A tyrosine on one of the target's helices meets two loops of the starting binder at once. The target is a zinc-dependent peptidase from Fulvivirga, possibly just one domain of it, and the binder is a nanobody. All structures and binding outcomes here come from computer prediction rather than measurement.

The target sequence is: MKRYQPLSADHQNILRKYCAYYNLLSYEDKQRFQKRVQRFMYSKQFIPRVYKEVTDEMRVLISATAIQLTFGLPQIYLTHFDKILIYPDSYYSRITWKYHVGEVNPRMGMIILSWKSFVDGYADLTDSLNVGIHEMAHAIHFENRIRNEEFDFLDRRSLSELEQITARELPKIRNEEVHFFRSYAGTNEHEFFAVALEYFFEKPVEFKKSIPDLYGTLSRLLNQDPVELYRLV

The starting nanobody is: QVQLVESGGGLVQPGGSLRLSCVDSRSFVSSSTANWYRQAPGKERELVAALTPFGSTKYADSVKGRFTISRDNAKNTVYLQMRDLKPEDTAVYYCNLKLAGTGERLPWGQGTQVTVSS

That tyrosine is Y18, touched by the binder's CDR1 and CDR2, while CDR3 reaches the target's Y21, D124 and Y230. Numbering runs straight along each chain, with no antibody scheme.

How do T52P and F54V in CDR2, with G103K in CDR3, change affinity? They probably leave it about unchanged. The binder docks differently: position 52 leaves the target's A123 and L125, and position 54 leaves Y18, L61, V119 and Y122. Meanwhile the new lysine reaches the target's D127, S128, L129 and E202, perhaps compensating. The starting design stays.

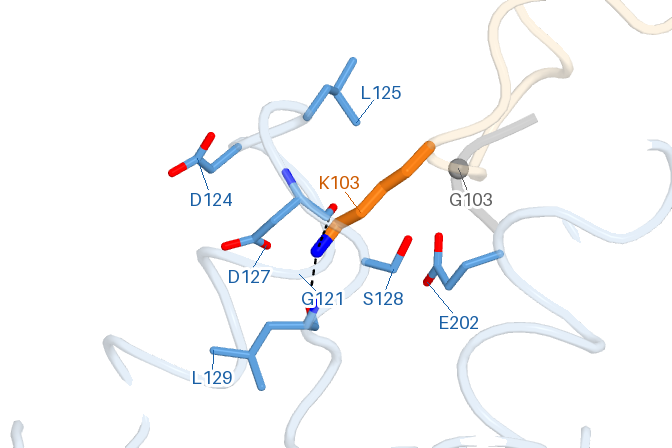
G103K is shown near target D124, D127 and E202, with the old side chain gray, the new one orange and target residues blue. Here and below, any dashes link polar atoms that lie close in one sampled model; a bond that most other predictions lack is treated as absent in the text.

Would ordering T102I, in CDR3, give us a better binder? Yes, by prediction. Threonine lies against the target's Y21 and Y230; isoleucine keeps both and adds A20, though a backbone hydrogen bond to E202 drops out of this model. A fully nonpolar side chain likely suits these aromatic neighbours. This variant becomes the best design so far.

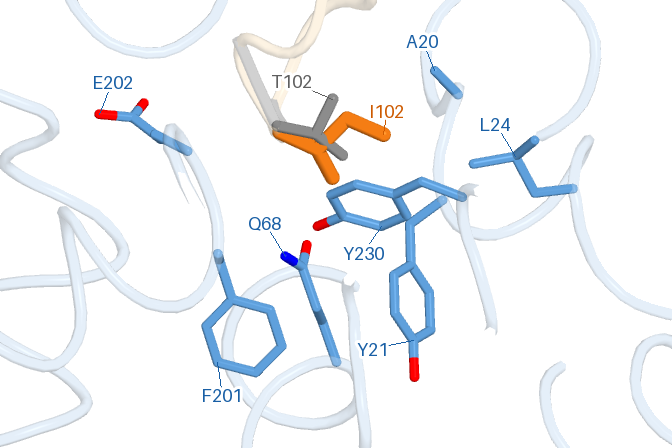
T102I is shown with target A20, Y21 and Y230.

What is the verdict on S31Y in CDR1, with I102Y and R105I in CDR3? Far looser, the model says. No reliable docking emerges. Binder S31 and I102 both sat against the target's A20, where tyrosines may be too bulky, while R105 only grazed L232. No single swap can be blamed, and we keep none.

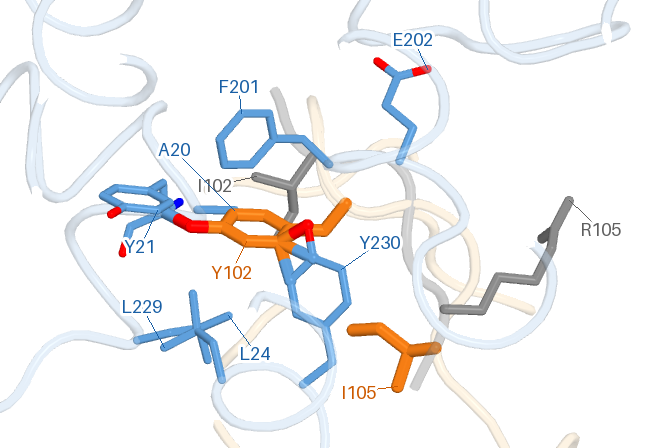
I102Y and R105I are shown near target Y21, L229 and Y230.

If the best design so far acquires G103T, which way does binding move? Most likely far downward. Glycine only brushes the target's D124 and E202. With threonine, binder positions 103 and 104 form backbone hydrogen bonds to E202, but binder E104 leaves Y230 and binder K98 loses its salt bridge to D124. CDR3 seems to shift at the expense of better contacts, so glycine stays.

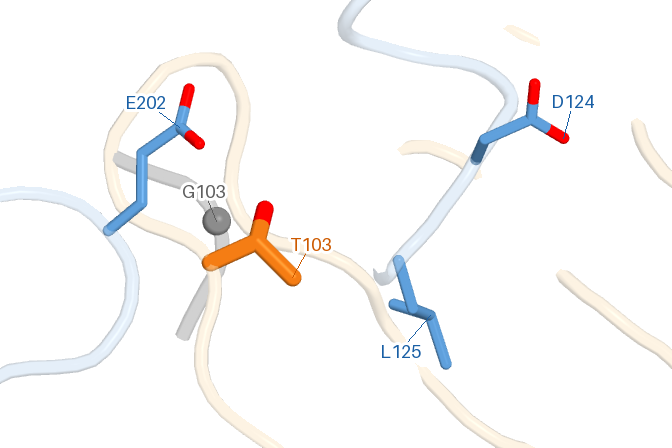
G103T is shown with target D124, L125 and E202.

How does K98N, in CDR3, change affinity? It probably lowers it. Lysine pairs its positive charge with the target's D124, whereas the shorter, neutral asparagine makes no lasting contact. A new backbone bond from binder A100 to target A20 apparently cannot make up for that. Lysine stays.

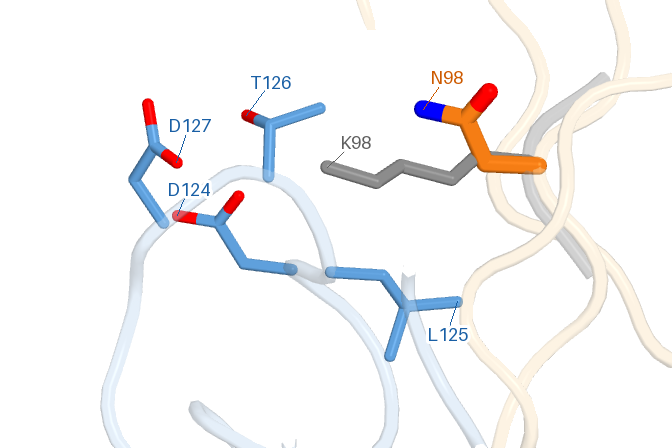
K98N is shown with target D124 and D127.

Would ordering S31P give us a better binder? The prediction is yes. Serine hydrogen-bonds to the target's K17 backbone and to N23; proline gives up both bonds but still rests against Y18 and A20. The contacts alone don't explain the gain, though proline's ring may hold CDR1 in a shape that fits. We carry P31 forward alongside I102.

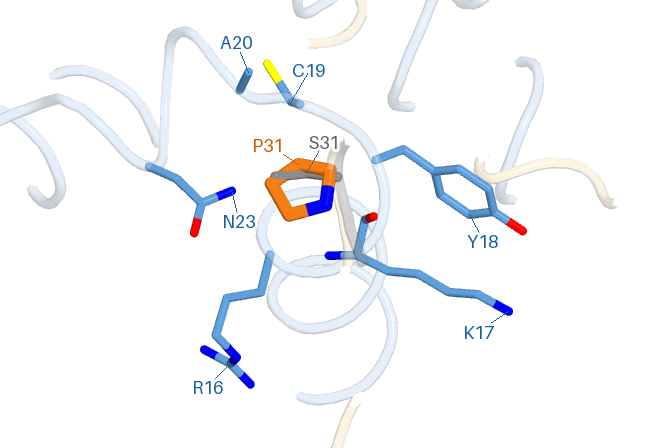
S31P is shown with target K17, Y18, A20 and N23.

Is P31A tighter, looser or the same? Much looser, as modelled. Alanine still touches the target's Y18 and A20 and restores the backbone bond to K17, while binder S30 switches its hydrogen bond from K17 to R16. With such similar contacts, lost rigidity is a plausible cause. Proline stays.

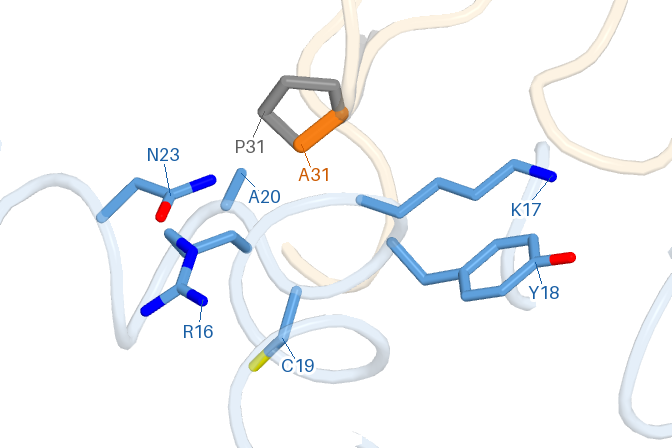
P31A is shown with target R16, K17, Y18 and A20.

Suppose we make T33L, in CDR1: where does binding go? Sharply downward, most likely. Threonine hydrogen-bonds to the backbone of the target's A123, and with leucine the model finds no convincing placement. Leucine has no hydroxyl and may crowd this target loop, so we drop it.

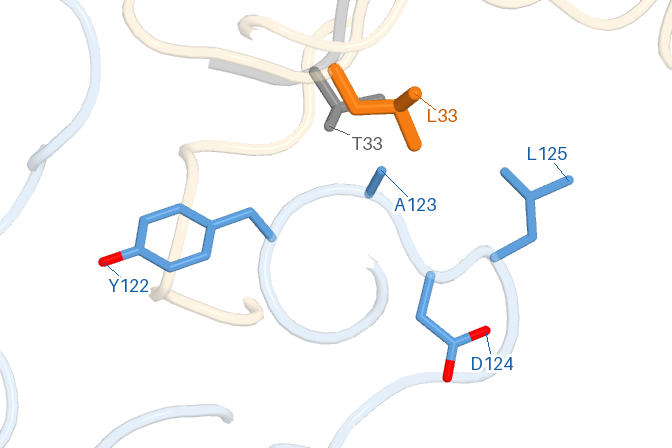
T33L is shown with target Y122, A123 and D124.

What does T33S do to affinity? It probably lowers it greatly. Serine keeps the bond to the target's A123; elsewhere, binder K98 gains a bond to the D124 backbone and binder L106 leaves L232. These changes hardly explain so large a fall. Threonine's methyl group may help orient its hydroxyl, and we keep T33.

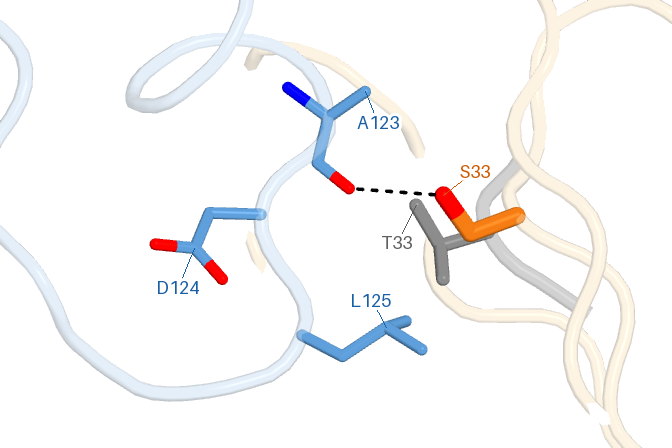
T33S is shown with target A123, D124 and L125.

Would ordering R26K and P31S in CDR1, with P53L in CDR2, get us a better binder? No, a much worse one is predicted. Neither arginine nor lysine at 26 holds a contact here. Serine recovers its bonds to the target's K17 and N23, and leucine extends position 53 from Y18 to Y122 and A123. Undoing the favorable P31 probably contributes, but the swaps cannot be separated, and none is kept.

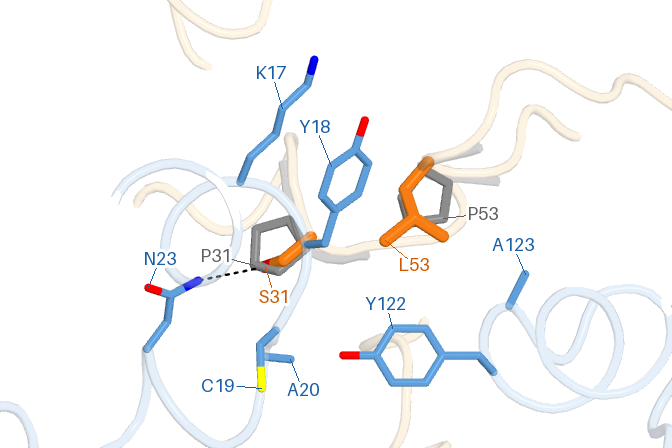
P31S and P53L are shown with target Y18, N23, Y122 and A123.

And the verdict on P31D? Far looser, by prediction. Proline's contacts with the target's Y18 and A20 give way to no dependable complex. Aspartate removes the ring and brings charge to a largely nonpolar spot, and either could hurt. We discard it.

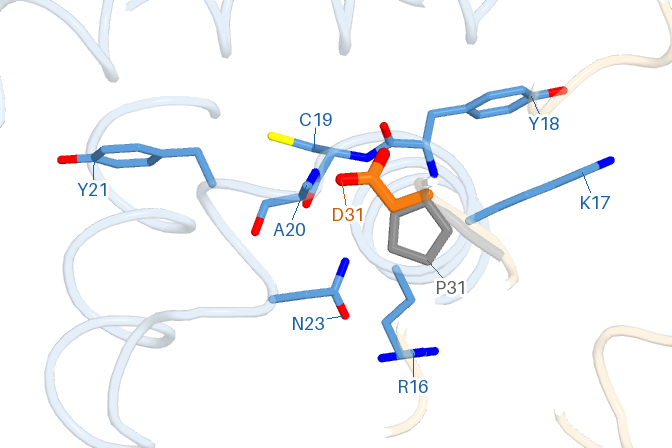
P31D, laid onto the earlier design's pose, is shown with target Y18, A20 and N23.

If we introduce I102Q, which way does binding move? Most likely steeply downward. Isoleucine nestles among the target's A20, Y21 and Y230, while glutamine merely skims F201 through P204. Binder G101 also loses its backbone bond to target Y122. The polar amide seems unsuited to this hydrophobic patch, so isoleucine stays.

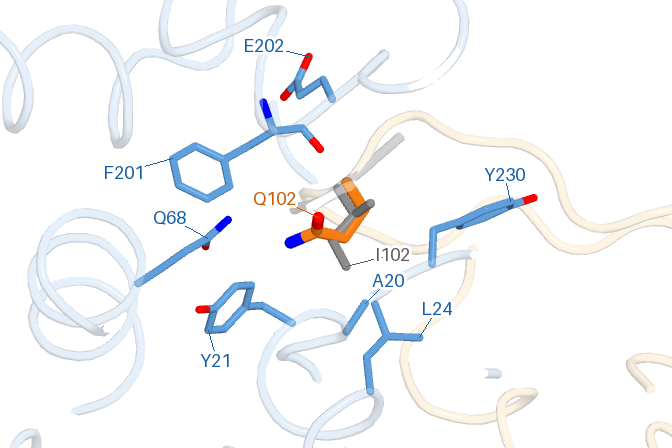
I102Q is shown with target Y21, F201, E202 and Y230.

How do P31G, T52R and F54W together change affinity? They probably cut it sharply. No trustworthy pose remains. Glycine may loosen CDR1, arginine may crowd the target's A123, and tryptophan may overfill phenylalanine's place among Y18, L61 and V119. We cannot tell which matters, and keep none.

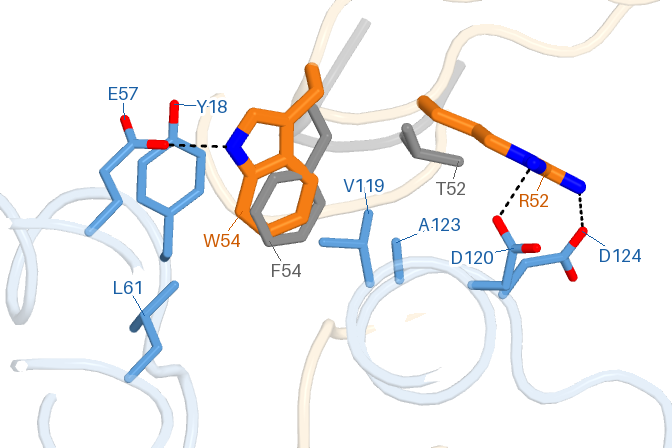
F54W and T52R are shown with target Y18, L61, V119 and A123.

Would ordering F28L, T52N and E104V, one in each CDR, give us a better binder? Yes, a better one is expected. Leucine keeps the target's L24 but releases N23. Asparagine adds a hydrogen bond to the A123 backbone. Valine keeps Y230 and adds E202 and P204, removing a negative charge near E202. The last two changes look helpful, but the credit belongs to the set, and all three go forward.

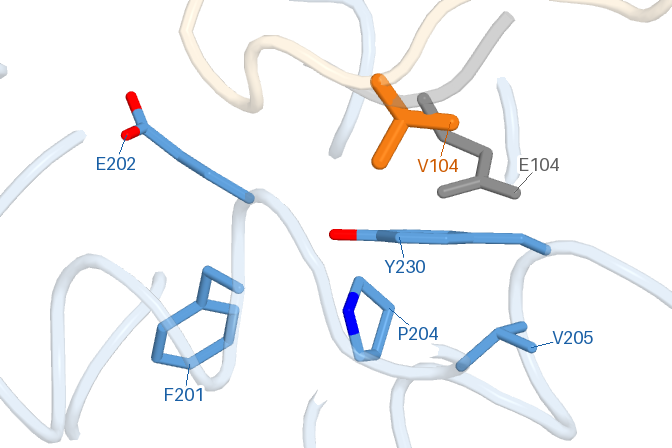
E104V is shown with target E202, P204 and Y230.

Is P31V tighter, looser or the same? Looser, in the prediction. Valine keeps the target's Y18 and A20 and gains K17, but loses C19 and N23, while binder S30 loses its bond to K17. A nonpolar side chain of similar size apparently cannot replace the ring, so proline stays.

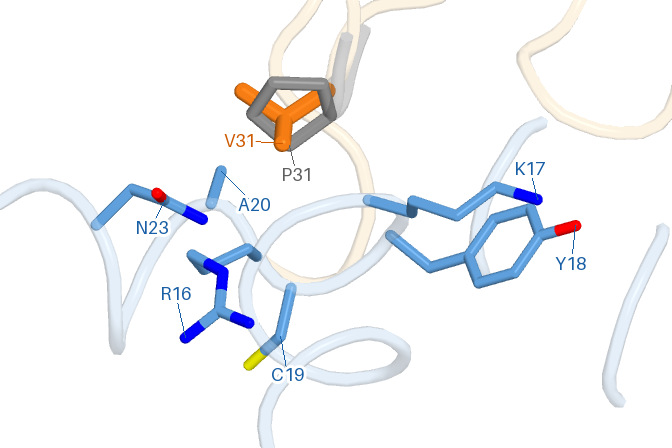
P31V is shown with target K17, Y18, C19, A20 and N23.

The best design overall therefore carries F28L, S31P, T52N, T102I and E104V. It is predicted to bind far better than the start, with a confidently modelled interface.

Its sequence is: QVQLVESGGGLVQPGGSLRLSCVDSRSLVSPSTANWYRQAPGKERELVAALNPFGSTKYADSVKGRFTISRDNAKNTVYLQMRDLKPEDTAVYYCNLKLAGIGVRLPWGQGTQVTVSS

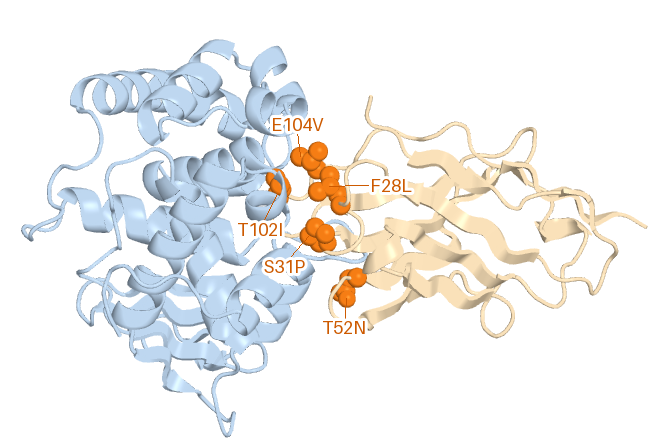
The final complex is shown with the target pale blue, the binder pale orange and side chains that differ from the start as orange spheres.

So what does this target want? The predictions favor proline at binder position 31, against the target's Y18 and A20, and isoleucine at 102, among A20, Y21 and Y230. They favor threonine at 33 to hydrogen-bond with the A123 backbone, lysine at 98 to pair with D124 and D127, and glycine over threonine at 103. L28, N52 and V104 are supported only as a group. F54 covers the target's Y18, L61 and V119, though it was never changed alone.

The predictions argue against replacing P31, putting a polar side chain at 102, neutralizing K98, or making T33 either larger or smaller. Extra hydrogen bonds are no guarantee here; shape and nonpolar fit often seem to matter more.